# Reading a minibinder's interface with interleukin-4

The starting design is a 63-residue helical minibinder that rests its first helix against interleukin-4 from Notothenioidei, with support from its second helix and nearby loops.

Target sequence: MKNFNTQYLMVLMMIEMVYSAPHSKNLMKQIREETVNLLESKNMILHMFVPMTTITDCPRNVFCLAEKALKMPNNTEFLNFTDKLARQLSQYNQNHSFPCTLNTNEKIKLVKLLKDLKDCADKMCNLQ

Starting design: MSSSPIEGETLHERYERLFEEIYRLVLKRGEPTEEDYRFLDSLKDGGEADVEALERYLEKLRA

Predicted starting complex, target first:
């Protein structure tokens, strides 16, 4: 009764699953945490408008839309405030690509975008 | 100093510029007050009415 190769293969597969799964799940938790940190900061920048629509039902491309919206302003204070979140979203989108195009005809406050993004990140963290 | 319209400036560009000047003046004087946050909360869509509100608030801060 020996399944040394089978046990070895199962351990290797579990190691790869553990390595891959925590990395992806960890990044979504980081996005959620940074979004909350920005909201709780109560920084005046939260009242600037970004080219974004109100998000409903968390479409699959919401993180693509958020990344583009956060990179659109040409204001140094805004970009400094959102830099960490934008970088986290970029990392996430490199491995979870759902193409998107911003509708620049609508604008919402950054605080509204972050609240909607938090709701979507919460749903992603709770689904698995 | 520069609250006057800039030639070719869009409404949104004017909103951002006025907002940045208010930001600078408020933080120069210390931390934002409850009144400052109530004003910021009143802004709705970055349109003409909001820009006019920013202009009036900036005048108040400079007085």
């Amino acid at each position: 009764m020996k399944n040394f190769n089978t046990q070895y293969l199962m351990v290797l597969m579990m190691i790869e699953m553990v390595y891959s799964a925590p990395h992806s799940k960890n990044l979504m938790k980081q996005i959620r945490e940074e979004t909350v940190n920005l909201l709780e900061s109560k920084n005046m920048i939260l009242h600037m408008f970004v080219p974004m629509t109100t998000i409903t039902d968390c479409p699959r491309n919401v993180f693509c839309l958020a990344e583009k919206a956060l990179k659109m302003p040409n204001n140094t204070e805004f970009l400094n405030f959102t830099d960490k979140l934008a970088r986290q979203l970029s990392q996430y989108n490199q491995n979870h690509s759902f193409p998107c195009t911003l509708n620049t005809n609508e604008k919402i406050k950054l605080v509204k975008l972050l609240k909607d993004l938090k709701d979507c990140a919460d749903k992603m963290c709770n689904l698995q | 100093m520069s609250s006057s319209p800039i030639e070719g400036e869009t409404l949104h560009e004017r909103y951002e510029r006025l907002f940045e000047e208010i930001y600078r003046l408020v933080l120069k004087r210390g931390e934002p007050t409850e009144e400052d946050y109530r004003f910021l909360d009143s802004l709705k869509d970055g349109g003409e009415a909001d820009v006019e509100a920013l202009e009036r608030y900036l005048e108040k801060l400079r007085a």

On the binder's first helix, His12 and Tyr15 lie against target Phe49, Glu16 against Met48, and Phe19 across Met44, His47 and Met48. Binder Glu20 hydrogen-bonds to target Asn75, while binder Tyr23, Val26, Pro32 and Leu40 gather around target Met44.

All structures and binding effects here are computed, not measured. Every edit changes the binder, and each candidate is compared with the working design, the best so far.

## p.Phe19Val

Characterise the predicted binding outcome of p.Phe19Val.

Result: Impaired binding. The binder's ring covers target Met44, His47 and Met48, whereas the valine candidate cannot be placed reliably. In this setting, the smaller side chain may leave too much space unfilled.

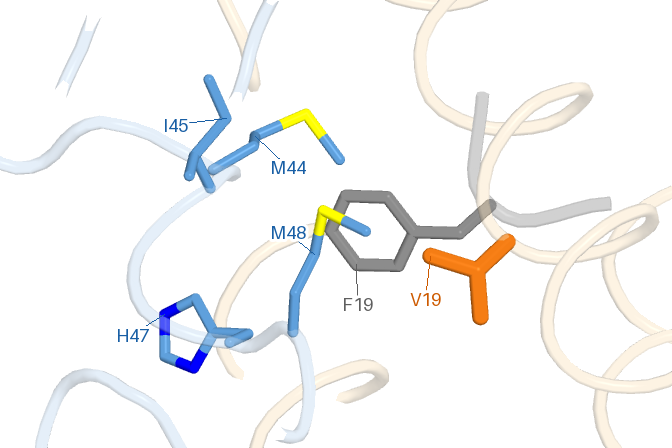
Binder p.Phe19Val beside target Met44, Ile45, His47 and Met48, with the old side chain gray, the new one orange and target residues blue. In every panel, a dashed line is a polar contact in that particular model; a bond that most other predictions lack is treated as absent in the text.

## p.Pro32Ala

Claim: p.Pro32Ala and the working design are predicted to bind about equally. True or false?

Result: True. Alanine keeps this binder loop against target Met44, which binder Tyr37 now also touches. The proline ring seems dispensable, but with no gain the edit is not kept.

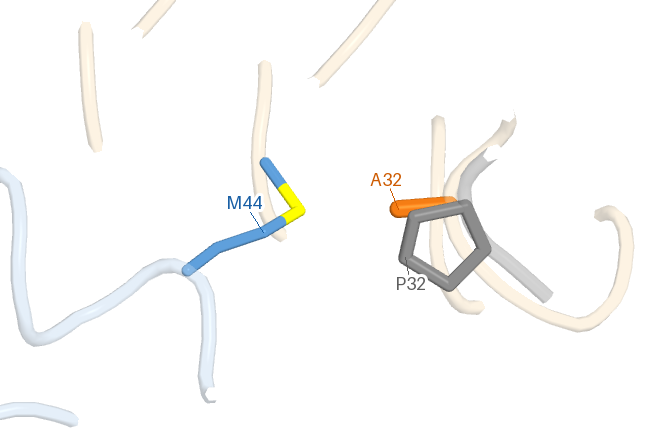
Binder p.Pro32Ala with target Met44.

## p.Asp45Trp

Does p.Asp45Trp strengthen or weaken the modelled complex?

Result: Weakens it. The binder's loop aspartate only grazes target Phe49, and tryptophan leaves the binding arrangement uncertain. So slight a contact does not explain the loss, though the bulky ring may disturb the loop.

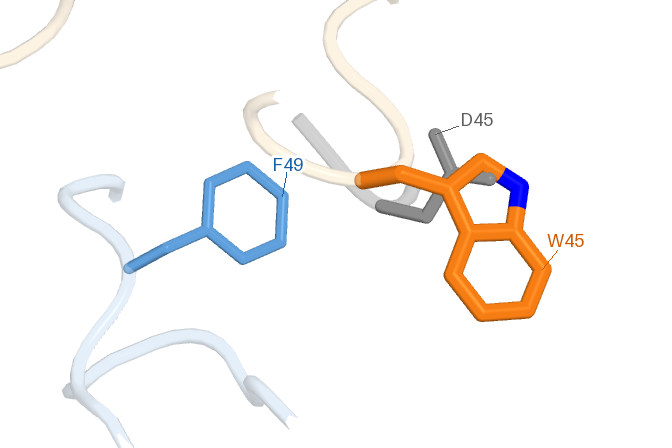
Binder p.Asp45Trp with target Phe49.

## p.Asp41Asn and p.Asp45Lys

True or false: p.Asp41Asn with p.Asp45Lys is predicted to favor binding.

Result: False; the pair disfavors it, and no dependable placement emerges. Binder Asp41, in the second helix, merely brushes target His47 and Lys109, as Asp45 does Phe49. Added positive charge might suit this lysine-bearing surface poorly, but neither edit is isolated.

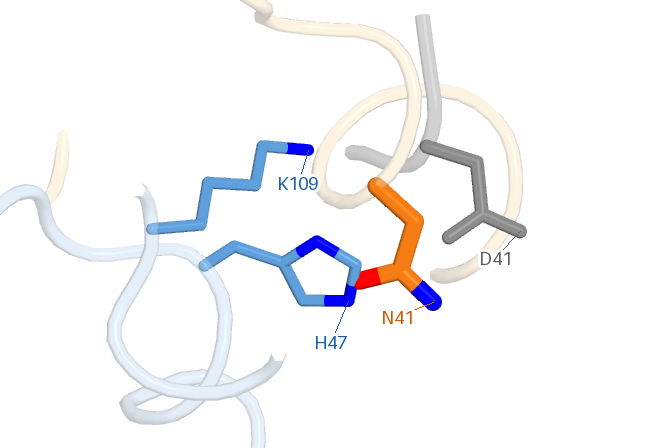
Binder p.Asp41Asn with target His47 and Lys109, the candidate laid onto the earlier design's pose.

## p.Tyr23Ile

Is p.Tyr23Ile expected to make the binder stickier?

Result: No, less sticky. The binder's tyrosine spans target Met44, Ile45 and Glu77; with isoleucine, the fit is unresolved. A shorter, branched side chain probably cannot bridge that mixed nonpolar and polar surface.

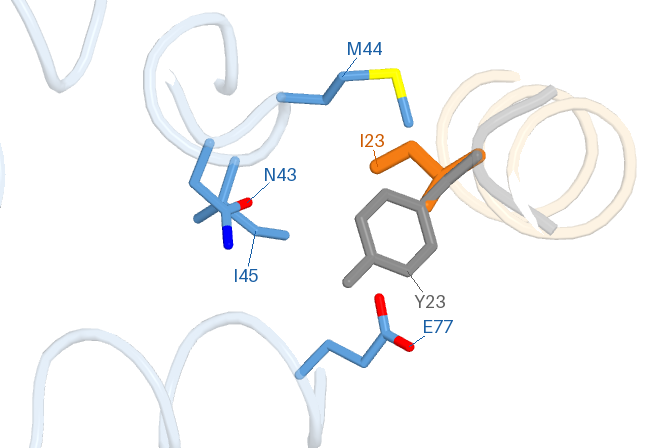
Binder p.Tyr23Ile with target Asn43, Met44, Ile45 and Glu77.

## p.Leu40Gln and p.Asp45Glu

Is the candidate with p.Leu40Gln and p.Asp45Glu a poorer predicted binder than the working design?

Result: Yes, poorer, with no trustworthy pose. Binder Leu40 nestles against target Met44 and His47, its backbone hydrogen-bonding to His47 and Lys109, while Asp45 is peripheral. A polar amide on that nonpolar patch is the likelier cause, although the edits come together.

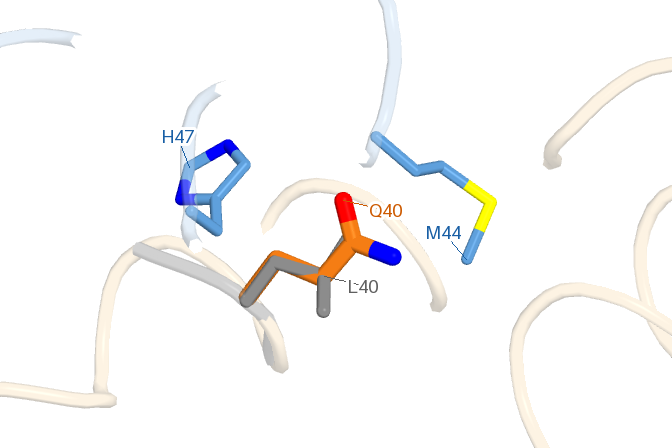
Binder p.Leu40Gln with target Met44 and His47, the candidate laid onto the earlier design's pose.

## p.Glu16Arg and p.Asp50Lys

Characterise the predicted effect of p.Glu16Arg with p.Asp50Lys.

Result: Impaired binding, and an uncertain placement. Binder Glu16 leans on target Met48, while Asp50, in the third helix, skims target Phe49. Both edits reverse a charge and lengthen a side chain, so either could be responsible.

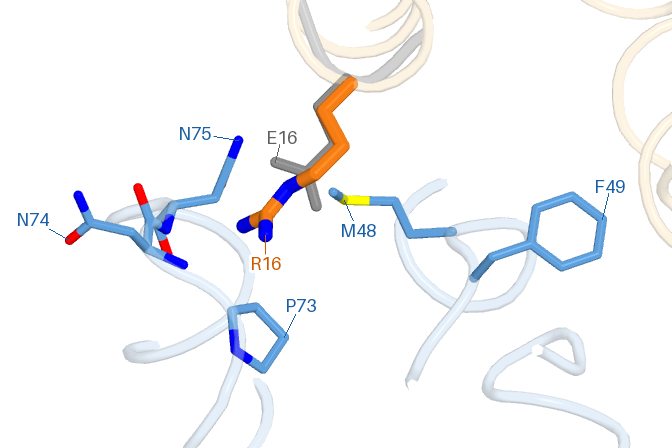
Binder p.Glu16Arg with target Met48, Phe49, Pro73, Asn74 and Asn75, the candidate laid onto the earlier design's pose.

## p.Glu20Arg and p.Asp45Glu

Claim: p.Glu20Arg with p.Asp45Glu leaves predicted binding about equal. True or false?

Result: True, so the working design stays. Binder Arg20 gives up glutamate's hydrogen bond to target Asn75 and only brushes Asn74 and Asn75. Binder Glu45 still grazes target Phe49. The lost bond apparently matters little here, or is offset.

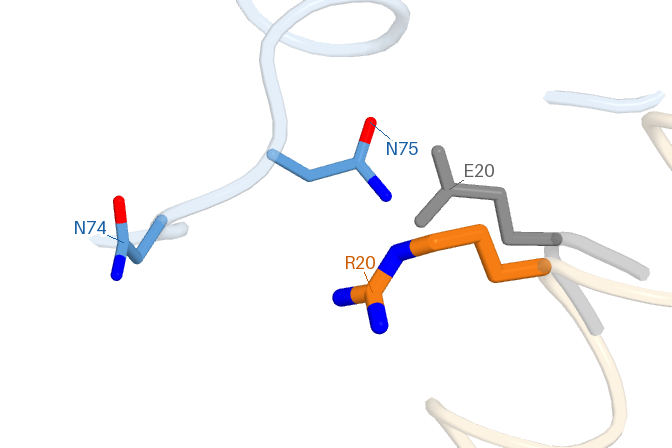
Binder p.Glu20Arg with target Asn74 and Asn75.

## p.Glu16Asn

Does p.Glu16Asn strengthen or weaken the predicted complex?

Result: Strengthens it, and this becomes the working design. Binder Asn16 retains the contact with target Met48 and adds a hydrogen bond to the Phe49 backbone, which a short, neutral amide seems well placed to reach. Binder Glu20 now touches Met48 too, and the backbone bond to target Lys109 from binder Leu40 gives way to one from binder Lys44.

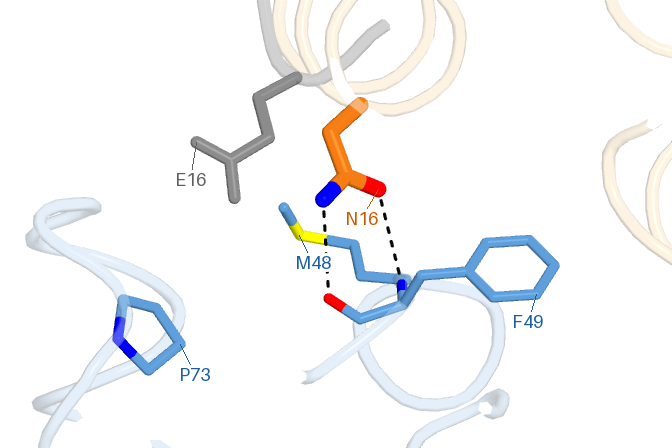
Binder p.Glu16Asn with target Met48, Phe49 and Pro73.

## p.Ser4Ala and p.Glu20Gln

True or false: p.Ser4Ala with p.Glu20Gln is expected to favor binding.

Result: False; the pair disfavors it. Binder position 4, in a loop, makes no lasting contact either way. Binder Gln20 keeps a hydrogen bond to target Asn75 and bonds to Glu77, but leaves Met48. The bonds from binder Asn16 to target Phe49 and binder Lys44 to target Lys109 disappear, possibly outweighing that gain.

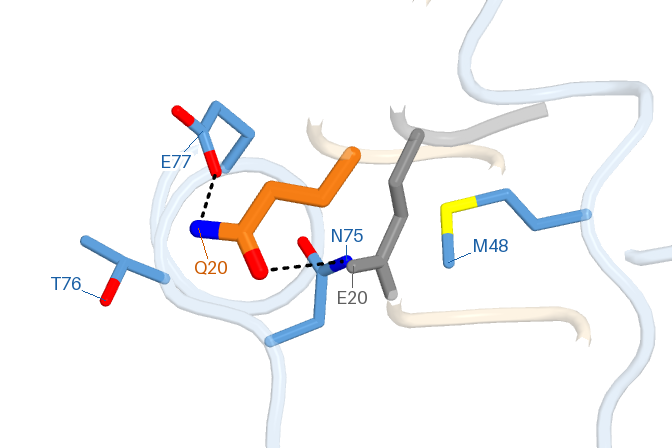
Binder p.Glu20Gln with target Met48, Asn75, Thr76 and Glu77.

## p.Glu20Gln and p.Tyr37Phe

Do p.Glu20Gln and p.Tyr37Phe make the modelled binder stickier?

Result: No, less sticky. Binder Gln20 again trades target Met48 for Glu77. In the second helix, Phe37 rests on target Met44, whereas tyrosine only skims Lys42. Binder Leu40 regains its backbone bond to target Lys109, but binder Asn16 and Lys44 lose their bonds again, suggesting the shared glutamine is responsible.

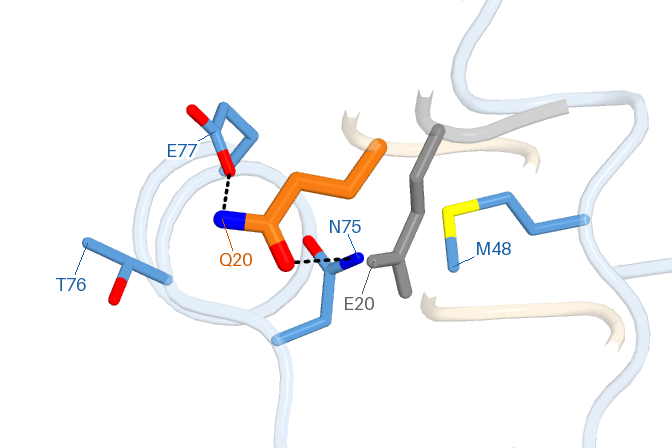
Binder p.Glu20Gln beside target Met48, Asn75, Thr76 and Glu77.

## p.Glu20Gln

Is p.Glu20Gln alone a poorer predicted binder than the working design?

Result: Yes, poorer. Binder Gln20 hydrogen-bonds to target Glu77 instead of Asn75 and lets go of Met48. This edit is therefore costly by itself, perhaps because the amide's donor group draws it toward the target's carboxylate and out of glutamate's position.

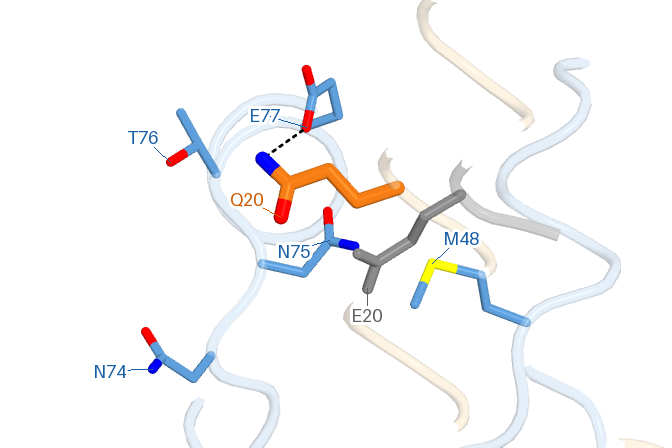
Binder p.Glu20Gln with target Met48, Asn74, Asn75, Thr76 and Glu77.

## p.Asn16Gln

Characterise the predicted binding outcome of p.Asn16Gln.

Result: Greatly impaired binding, with no credible pose. Binder Asn16 touches target Met48 and bonds to the Phe49 backbone. Glutamine offers the same amide one carbon farther out, so length appears critical, consistent with asparagine also outperforming the longer glutamate.

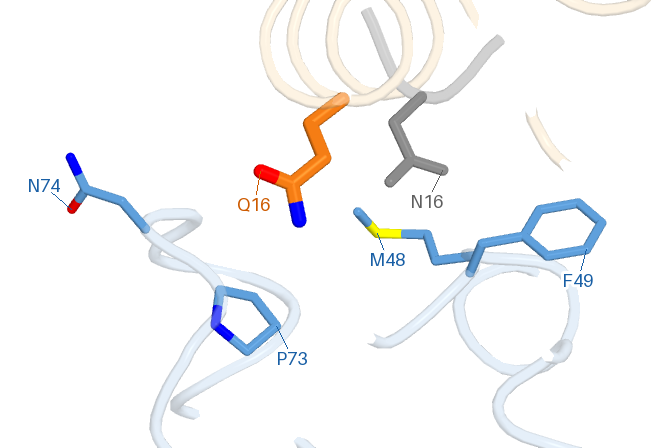
Binder p.Asn16Gln with target Met48, Phe49, Pro73 and Asn74.

## p.Tyr23Ile and p.Asp45Val

Claim: the candidate with p.Tyr23Ile and p.Asp45Val is expected to bind about as well as the working design. True or false?

Result: False; it binds far worse and cannot be positioned with confidence. The binder loses the ring spanning target Met44, Ile45 and Glu77, plus the aspartate near Phe49. Isoleucine is harmful alone in the starting design, but valine may add to the damage.

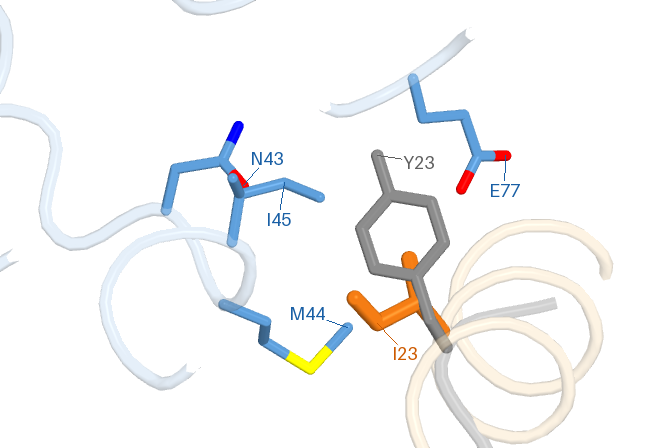
Binder p.Tyr23Ile beside target Asn43, Met44, Ile45 and Glu77.

## p.Phe19Val and p.Val26Ala

Do p.Phe19Val and p.Val26Ala strengthen or weaken the computed complex?

Result: They strengthen it greatly, and both join Asn16 in the working design. Binder Val19 touches only target Met48, giving up Met44 and His47, and binder Ala26 retreats to the edge of Met44. Binder Glu20 gains hydrogen bonds to the backbone of target Thr76 and Glu77, while binder Leu40 and Lys44 lose their backbone bonds to target His47 and Lys109, respectively.

Smaller side chains may let the first helix settle closer to the target. Since p.Phe19Val alone impairs the starting design, its effect probably depends on Ala26, Asn16 or both, and neither new edit can take sole credit.

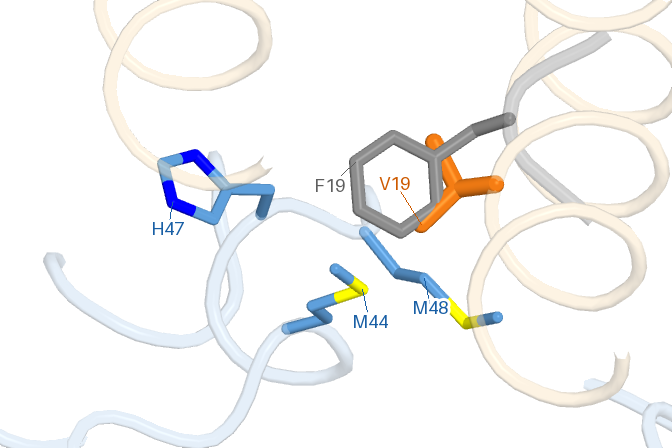
Binder p.Phe19Val with target Met44, His47 and Met48.

## p.His12Val and p.Glu20Gln

True or false: p.His12Val with p.Glu20Gln is predicted to favor binding.

Result: False; the pair disfavors it. Binder Val12 keeps target Lys107 but loses Phe49. Binder Gln20 still bonds to target Asn75 but loses Met48 and the backbone bonds to Thr76 and Glu77. Binder Tyr15 also loses its bond to the target His47 backbone, and a new backbone bond from binder Asp45 to target Lys107 evidently does not compensate. Histidine's own contribution remains unclear.

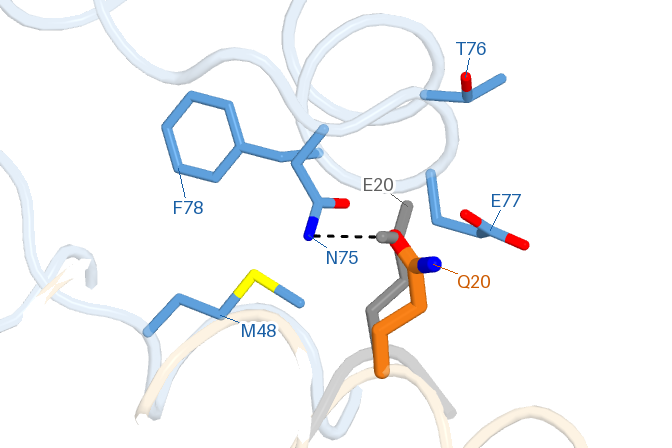
Binder p.Glu20Gln with target Met48, Asn75, Thr76, Glu77 and Phe78.

## p.Glu20Gln and p.Tyr37Phe

Are p.Glu20Gln and p.Tyr37Phe expected to make the present working design stickier?

Result: No, far less sticky. Binder Gln20 touches target Glu77 but makes none of glutamate's hydrogen bonds, and binder Tyr15 again loses its bond to target His47. Binder Phe37 adds target Lys42 to its Met44 contact, and binder Val19 reaches Met44, but these nonpolar gains seem a poor exchange.

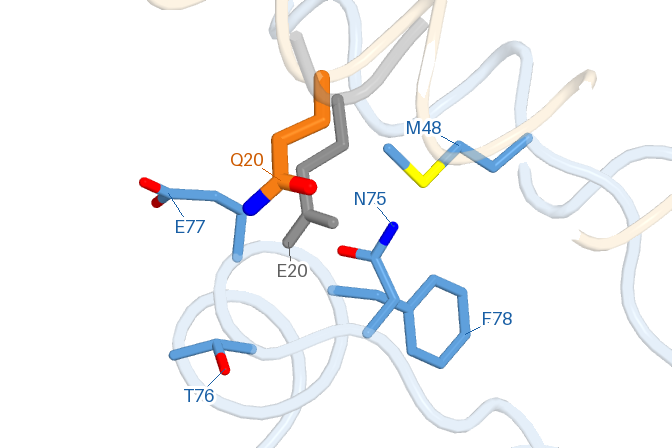
Binder p.Glu20Gln beside target Met48, Asn75, Thr76, Glu77 and Phe78.

## p.Tyr37Phe

Is p.Tyr37Phe alone a poorer predicted binder than the working design?

Result: No, an equivalent binder, and the edit is not kept. Either binder ring lies against target Met44, so the hydroxyl appears unnecessary. This points to Gln20 as the main cause of the preceding candidate's loss.

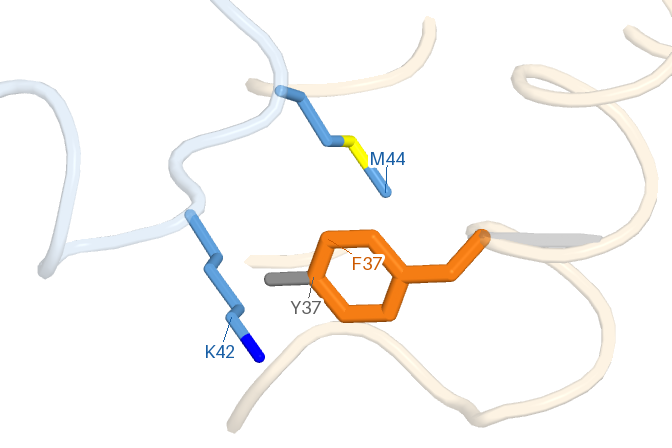
Binder p.Tyr37Phe with target Lys42 and Met44.

## p.Lys44Glu

Characterise the predicted binding outcome of p.Lys44Glu.

Result: Greatly impaired binding. Either side chain in this binder loop only grazes target Phe49 and Lys109, so direct contacts do not explain the drop. Binder Glu20 now lies close to the like-charged target Glu77, hinting at repulsion elsewhere in the interface.

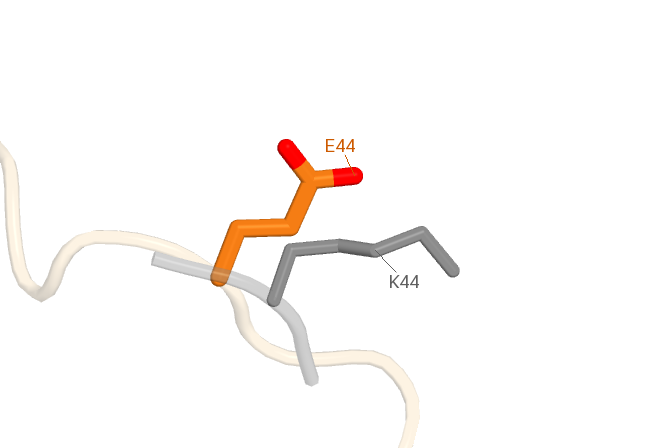
Binder p.Lys44Glu, with no target residue close enough to be drawn.

## The final design

The best design carries p.Glu16Asn, p.Phe19Val and p.Val26Ala. It is predicted to bind far better than the start, with a confidently modelled interface.

Final design: MSSSPIEGETLHERYNRLVEEIYRLALKRGEPTEEDYRFLDSLKDGGEADVEALERYLEKLRA

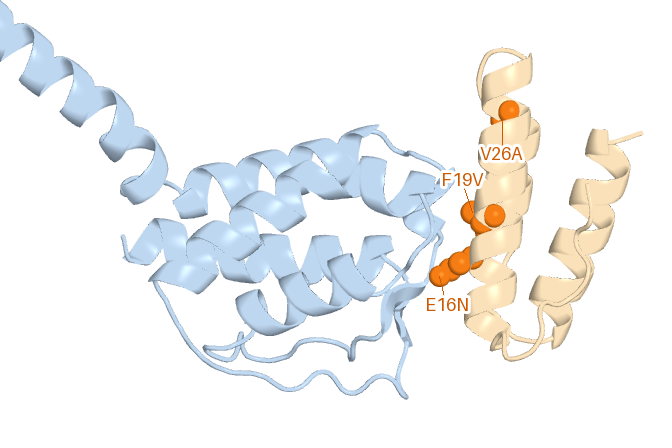
The final complex, target pale blue and binder pale orange, with side chains that differ from the start as orange spheres.

## What this target wants

The predictions favor a first helix that pairs nonpolar packing on target Met44, Met48 and Phe49 with hydrogen bonds to the target's backbone. On the binder, position 16 favors the short amide of asparagine, reaching target Phe49. Position 20 then favors glutamate, whose carboxylate accepts bonds from target Asn75, Thr76 and Glu77. Small side chains at 19 and 26 are favored together, with Asn16 present.

Binder Tyr23 provides a broad ring across target Asn43, Met44, Ile45 and Glu77, and nonpolar Leu40 covers Met44 and His47. Binder His12 and Tyr15 flank target Phe49, and binder Arg24 forms a salt bridge with target Glu77, though none of these three is tested alone. Binder position 37 accepts tyrosine or phenylalanine, and 32 tolerates alanine in the starting design.

The predictions disfavor glutamine at binder positions 16 and 20, isoleucine at 23, glutamate at 44 and tryptophan at 45. The last two show that even a loop residue with little target contact can matter to predicted binding.